The target is bacterial large ribosomal subunit protein bL9: MKVVLMQDVPKLGNKFQVVEVSDGYARNYLIPRRLAQPATPALLRELEKRRQLDQQRAQRALQRAQDLAQRLAAITLDIPVPAGEGGRLYHAVSAQEIVAHLKERHGIELDRDQLDLDEPLRSLGVHTIPVRLHRQVRATLRVNIVAASA

The starting design is a minibinder of 84 residues: SEEEAALEQEIAELKQELAELEEQMAEVKEQFQELFEEAEENDDGSEESKAYFKALRANRKQMKKLQEEEHTDLQYEIVEAKNQ

Backbone model:
């Protein structure tokens, strides 16, 4: 008989997958334990509705990430820092500091792990930092480190 | 505002989904560990045993990948909601 898995079952398949199993296995083990349900027309329609809602949620998330990417592309984040002789910074600018300044100046909240920054920034001028916003959306953040006047 | 409260509720629900997924990931990991232990105890070196191990490893890899992708997607959704 065909059943729909109601959770991941390592030997059978993933949650919501339709699998063919023996009638005895379904009726005596899977169904009583709520691991599967019979693949009735009503359940299959409910699964299709759920799949459509999941697609709508995924599309909304993608759109929100693309909109955020456009917001990042429209800005350059100015970070004033005290600079020493020759333009070297007294303090390197970390990903955490960049995220904090981004929230303060532009109201954009990111996690530091979303910035692809291997080393803190150590020089004045414009730096381009890759940003992960979604599995399918990458953006860049322009950070302009400027000398602060004392 | 009602809009800020609705977004805060959305974020709280997403965080709950993330925590539930993390618990489910731990349960699936334990289930695979038990299956591998049972398969090792019953291993007779046959081609059927080798095919069973190959299938178990493939299924574990696929489920781990799916759950990790879902986990990452939830983390992104939380950030996206914060920026609404």
């Amino acid at each position: 008989m065909k059943v729909v898995l109601m959770q991941d079952v390592p030997k059978l398949g993933n949650k919501f997958q339709v699998v063919e199993v023996s009638d005895g296995y379904a009726r005596n083990y899977l169904i009583p334990r709520r691991l599967a349900q019979p693949a009735t027309p009503a359940l299959l329609r409910e699964l299709e509705k759920r799949r459509q809602l999941d697609q709508q949620r995924a599309q909304r998330a993608l759109q929100r990430a693309q909109d955020l990417a456009q917001r990042l592309a429209a800005i350059t984040l100015d970070i004033p820092v005290p600079a020493g002789e020759g333009g070297r910074l007294y303090h390197a600018v970390s990903a955490q500091e960049i995220v904090a300044h981004l929230k303060e100046r532009h109201g954009i909240e990111l996690d530091r792990d979303q910035l692809d920054l291997d080393e803190p920034l150590r020089s004045l001028g414009v730096h381009t930092i890759p940003v992960r916003l979604h599995r399918q959306v990458r953006a860049t953040l322009r950070v302009n480190i400027v000398a602060a006047s004392a | 505002s009602e809009e800020e409260a609705a977004l805060e509720q959305e974020i709280a629900e997403l965080k709950q989904e993330l925590a539930e997924l993390e618990e489910q990931m731990a349960e699936v990991k334990e289930q695979f560990q038990e299956l591998f232990e049972e398969a090792e105890e019953n291993d007779d070196g046959s081609e059927e045993s080798k095919a069973y191990f190959k299938a178990l490893r493939a299924n574990r890899k696929q489920m781990k990948k799916l759950q990790e992708e879902e986990h990452t997607d939830l983390q992104y959704e939380i950030v996206e909601a914060k920026n609404q």

The binder lays two helices across the site. Its Gln31, Phe32, Leu35, Tyr52 and Met63 gather around a target loop running from Asp8 to Asn14. Its Glu10, Glu17, Glu77 and Glu80 face an arginine-rich target helix that carries Arg57 and Arg64. The end of its second helix also meets the target around Glu109, Gln114 and Leu133 to Arg135.

Every structure and binding outcome here comes from computation, and nothing has been measured. Each round mutates the baseline, meaning the best design so far.

Round 1 tries E10S in the first helix, where the binder's Glu10 forms a salt bridge with target Arg64. Predicted affinity falls, and the starting design remains the baseline. The variant cannot be placed reliably on the target, but a short, neutral serine presumably lacks both the reach and the charge to hold the arginine.

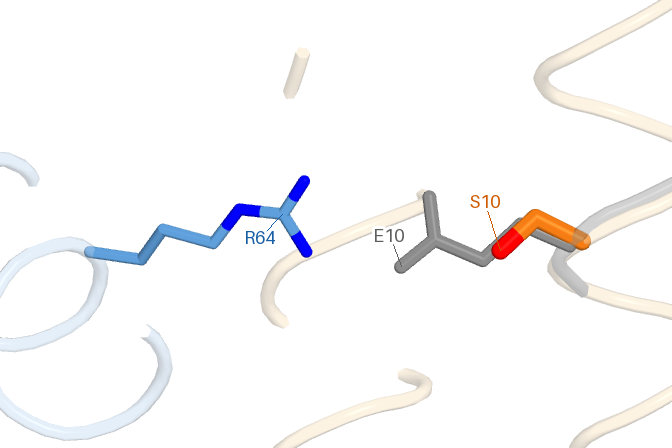
E10S is overlaid on the baseline pose near target Arg64, with the old side chain gray, the new one orange and target residues blue. Dashes in these pictures mark polar contacts in a single prediction; the text follows the consensus of the predictions, so the two can differ.

Round 2 makes E80A in the second helix. Glu80 lies against Ala61, Arg64 and Ala65 of the target helix. This variant is expected to be a stronger binder and becomes the baseline. Ala80 keeps only the Arg64 contact, so the gain may come from removing a carboxylate from beside two nonpolar alanines, where it is costly to shield from water.

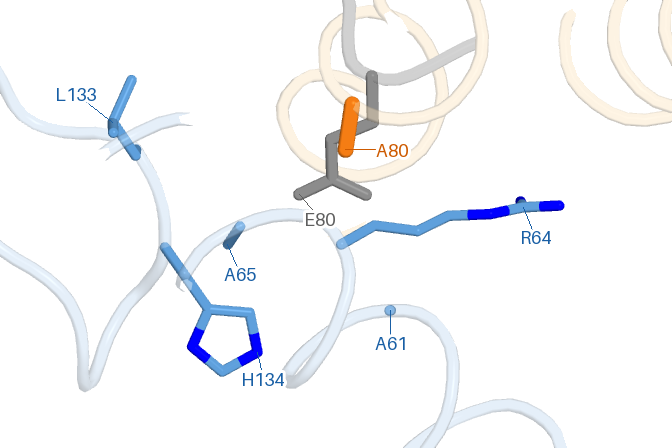
E80A is shown with target Ala61, Arg64, Ala65, Leu133 and His134.

In round 3, Y76D replaces a tyrosine that rests on the target strand at Arg132, Leu133 and His134. Computed binding holds about level, so the mutation is not kept. Asp76 forms a salt bridge with target Arg132, hydrogen bonds to Gln114 and still touches Leu133, while binder Ala81 meets target Arg64. The new polar interactions plausibly make up for the lost ring.

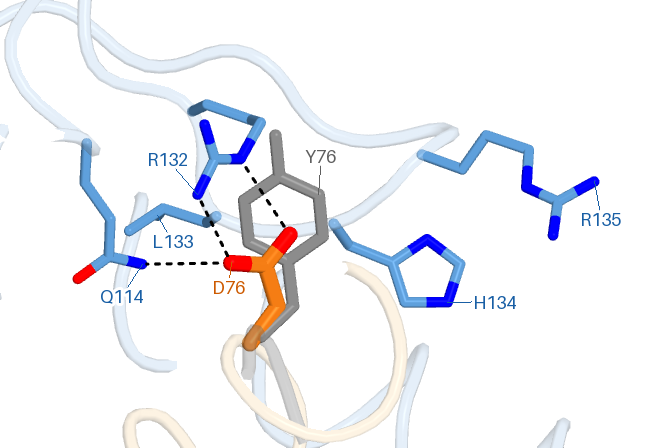
Y76D is shown with target Gln114 and Arg132 through Arg135.

Round 4 combines E10Y+F32K+Q67H+N83I. In the baseline, Glu10 pairs with target Arg60 and Arg64, Phe32 covers target Pro10, and Gln67 grazes target Asp8. Asn83 sits against target Leu68, Ile108 and Glu109, with hydrogen bonds to the Glu109 backbone and, through its own backbone, to Arg71. Predicted affinity falls steeply, and no dependable pose emerges. Lost salt bridges and hydrogen bonding are likely factors, though no single mutation can be blamed.

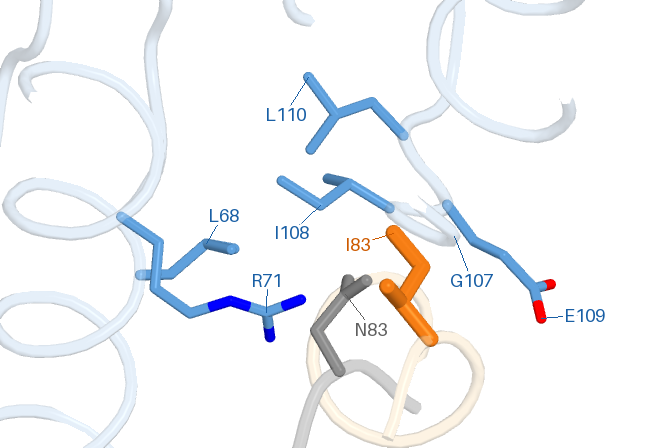
N83I is overlaid on the baseline pose among target Leu68, Arg71 and Gly107 through Leu110.

Round 5 enlarges the aromatic side chain lying on target Pro10, with F32W. Predicted affinity is essentially unchanged, and Phe32 stays. Tryptophan touches the same proline and finds no new partner, which suggests that the smaller ring already covers the useful surface.

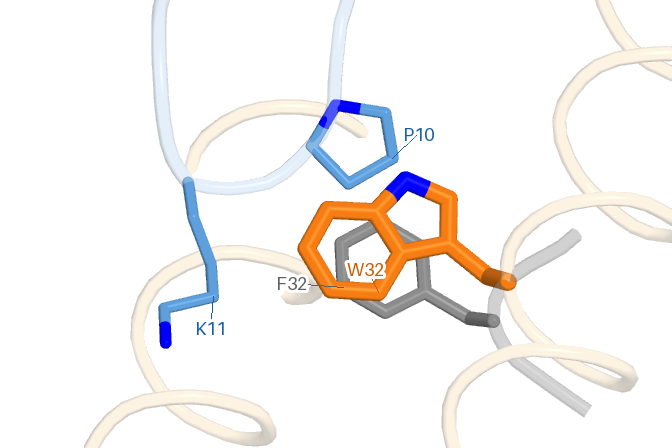
F32W is shown beside target Pro10 and Lys11.

Round 6 tests R60K at the binder's own Arg60, which has no lasting contact with the target. The mutation is expected neither to help nor to hurt, and is left behind. Lysine also stays clear of the target and preserves the positive charge, so the interface probably sees little difference.

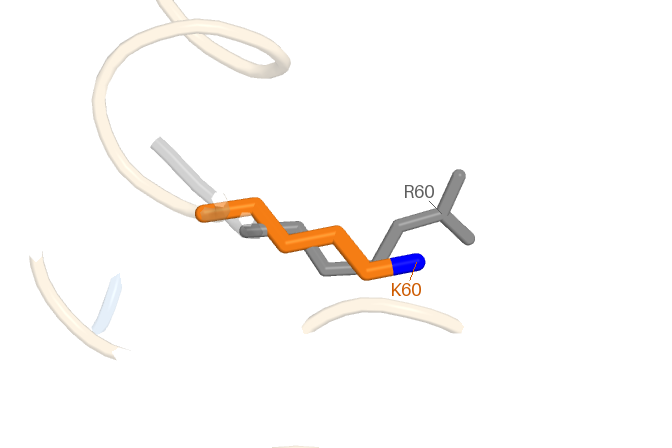
R60K is shown with no target residue near enough to draw.

Round 7 applies E10M to the glutamate that bridges target Arg60 and Arg64. The variant is expected to be a much weaker binder, and its position on the target is uncertain. Methionine has the length that serine lacks, yet both fare poorly, pointing to negative charge as the property that matters here.

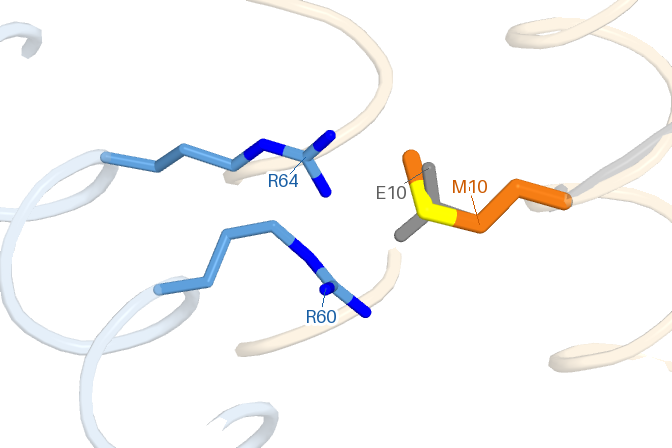
E10M is overlaid on the baseline pose near target Arg60 and Arg64.

Round 8 brings L35V+D73N+V79I+A80S. Leu35 touches target Pro10, Asp73 forms a salt bridge with target Arg135, Val79 meets target Leu110 and Gln114, and Ala80 lies on target Arg64. Computed binding goes down, so the baseline stands. Val35 no longer holds a contact, Asn73 touches Arg135 without the salt bridge, Ile79 keeps only Gln114, and Ser80 still meets Arg64. These conservative changes may add up, but their separate effects are unknown.

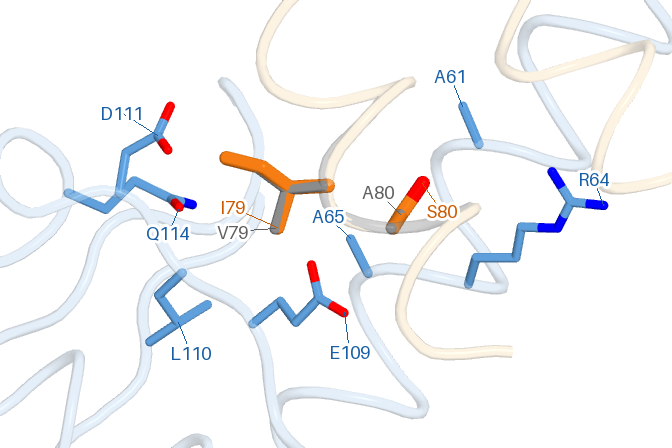
V79I and A80S are shown near target Ala61, Arg64, Ala65, Leu110 and Gln114, with the old binder laid onto the new pose.

Round 9 uses D73K to reverse the charge of the residue paired with target Arg135. This is expected to hurt, and it is not carried forward. Lys73 finds no stable partner, and binder Glu77 loses its packing against target Arg57. Repulsion between the lysine and Arg135 is a reasonable explanation.

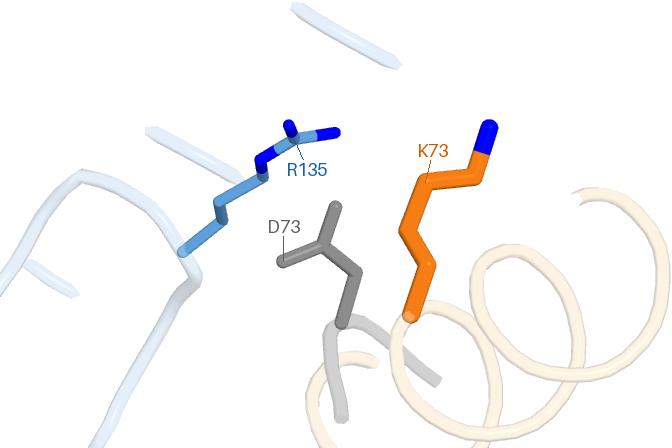
D73K is shown with target Arg135.

In round 10, N83W replaces the asparagine that nestles among target Leu68, Ile108 and Glu109 and hydrogen bonds to Arg71 and the Glu109 backbone. Predicted affinity falls sharply, leaving no trustworthy pose to inspect. Tryptophan is probably too bulky for this spot and unable to reproduce the amide's hydrogen bonding.

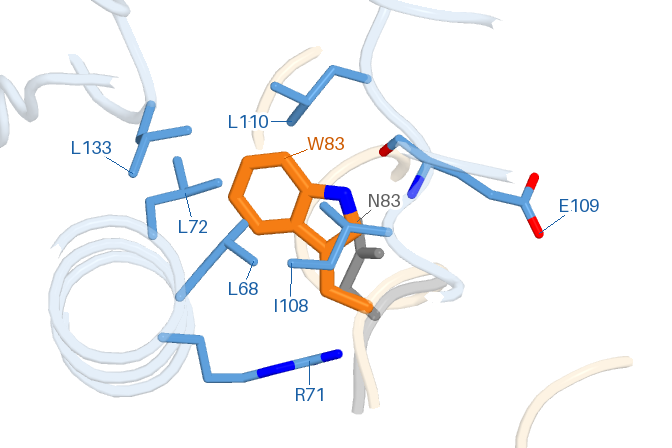
N83W is overlaid on the baseline pose, with target residues including Leu68, Arg71, Ile108 and Glu109.

Round 11 makes Y76I at the tyrosine spanning target Arg132, Leu133 and His134. Computed binding goes down by a wide margin, and the bound arrangement is unresolved. Since aspartate is tolerated here, losing the ring cannot be the whole reason. Isoleucine may fall short because it supplies neither a broad, flat face nor polar interactions to replace one.

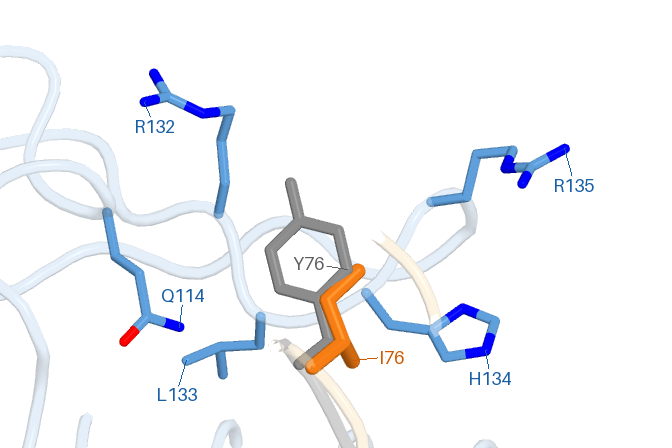
Y76I is overlaid on the baseline pose near target Gln114 and Arg132 through Arg135.

Round 12 changes the binder's last residue, which leans on target Arg64, with Q84W. Predicted affinity stays about where it was, and Gln84 is retained. Trp84 reaches target Asp67 as well as Arg64, while binder Tyr52 loses touch with target Lys11. The changes may cancel, or extra contact at a chain end may simply be worth little.

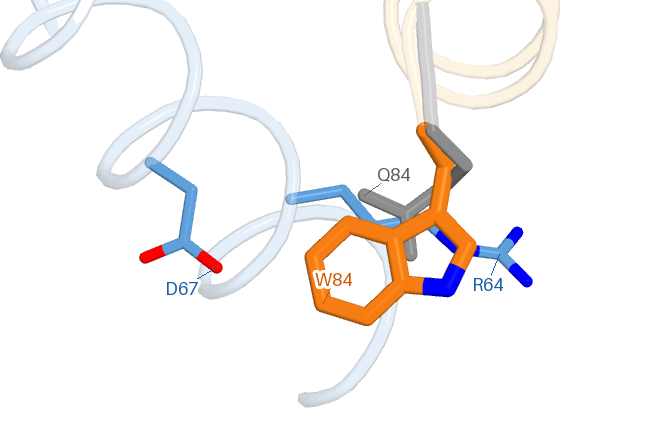
Q84W is shown with target Arg64 and Asp67.

Round 13 introduces D73Y at the aspartate that forms a salt bridge with target Arg135. Predicted affinity rises, and the baseline now carries E80A+D73Y. Tyr73 lies against target His134 and Arg135. Elsewhere, binder Leu14 meets target Arg57, and binder Gln24 and Glu27 engage target Gln7, while packing is lost between Tyr76 and target His134 and between Glu77 and target Arg57. An aromatic ring can lie along histidine and arginine side chains, which may outweigh the salt bridge, though the distant changes could contribute too.

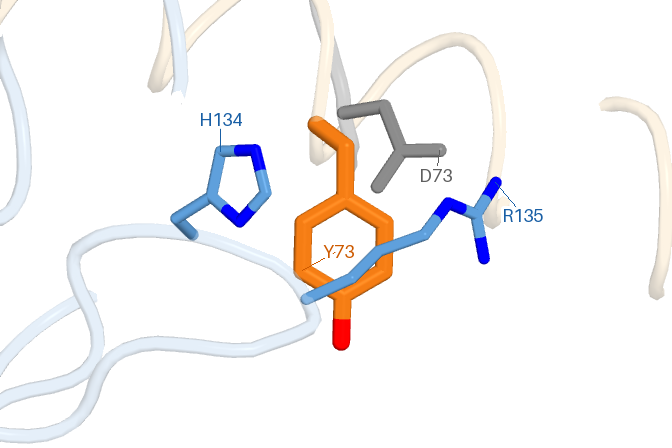
D73Y is shown with target His134 and Arg135.

Round 14 tests E27H+M63R+E77Y+A81Y. Glu27 hydrogen bonds to target Gln7, and Met63 covers target Asp8, Val9 and Pro10. Glu77 pairs with target Arg57 and touches Ala61, while Ala81 meets target Arg64. Together the mutations are expected to hurt badly, and the variant has no reliable placement. Putting a charge against valine and proline, removing a salt bridge and crowding the target helix are all possible causes that this round cannot separate.

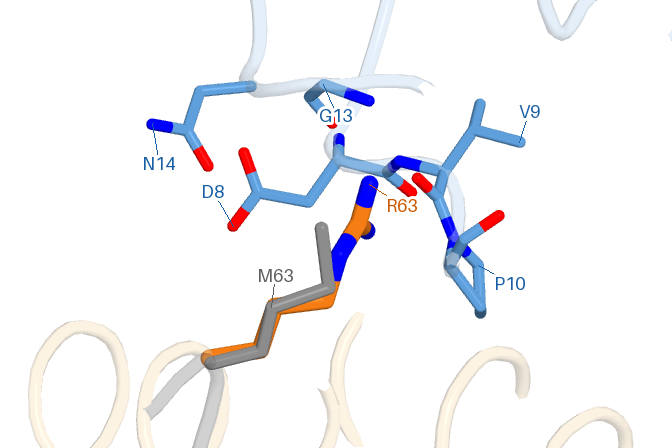
M63R is overlaid on the baseline pose near target Asp8, Val9, Pro10, Gly13 and Asn14.

Round 15 combines L66S+E70K+Y73D+A80L. Leu66 has no persistent target contact, Glu70 only brushes target Arg135, Tyr73 rests on target His134 and Arg135, and Ala80 touches target Arg64. Computed binding goes up, and the whole set enters the baseline.

Leu80 now spans target Ala61, Arg64 and Ala65, and Asp73 restores the Arg135 salt bridge. Ser66 stays off the target, and Lys70 skims target Asp8. Binder Met63 adds target Gly13, and Tyr76 adds target His134 and Arg135, while the contacts gained by Leu14, Gln24 and Glu27 in round 13 disappear. Leucine plausibly helps by covering the patch that Glu80 once touched without burying a charge, but no variant isolates its effect.

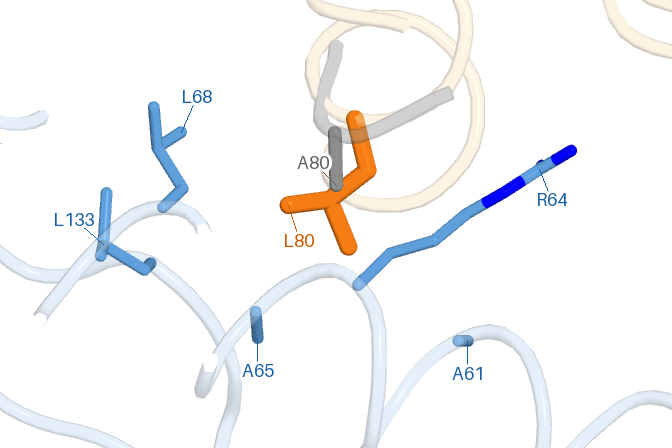
A80L is shown with target Ala61, Arg64, Ala65, Leu68 and Leu133.

Round 16 makes A55S at an alanine with no regular partner on the target. Predicted affinity hardly moves, so Ala55 stays. Ser55 likewise makes no lasting contact, which probably explains the result. A hydrogen bond from binder Glu27 to target Gln7 reappears without evident benefit.

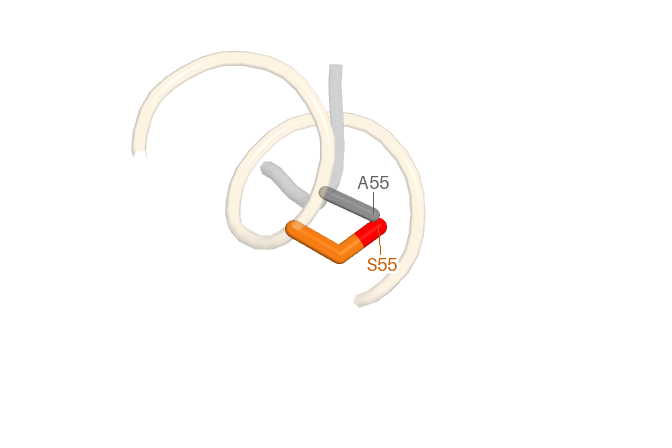
A55S is shown with no target residue close enough to draw.

The best design overall comes from round 15 and differs from the start by L66S+E70K+E80L. Its interface is modelled with confidence, and it is expected to be a much stronger binder than the starting design.

Its sequence is: SEEEAALEQEIAELKQELAELEEQMAEVKEQFQELFEEAEENDDGSEESKAYFKALRANRKQMKKSQEEKHTDLQYEIVLAKNQ

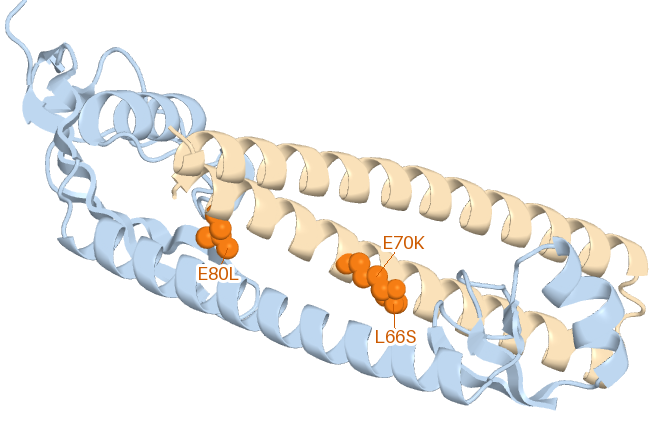
The final complex shows the target in pale blue and the binder in pale orange, with side chains that differ from the start as orange spheres.

Along the target helix, the predictions favor acidic side chains facing the arginines and a nonpolar one facing the alanines. That means keeping binder Glu10 opposite target Arg60 and Arg64, and choosing alanine or, as in the best design, leucine at position 80. Binder Glu17 and Glu77 pair with target Arg57, although neither is tested alone.

Elsewhere on the binder's second helix, the predictions favor a compact, hydrogen-bonding asparagine at 83. Positions 73 and 76 each accept tyrosine for packing or aspartate for pairing with a target arginine, with tyrosine ahead at 73 in the direct comparison. Around target Pro10, the best design retains the hydrophobic Phe32, Leu35 and Met63, and a larger ring at 32 brings no predicted gain. The substitutions tried at binder positions 55, 60 and 84 matter little. The choices the predictions disfavor are a neutral residue at 10, lysine at 73, isoleucine at 76, glutamate at 80 and a bulky ring at 83.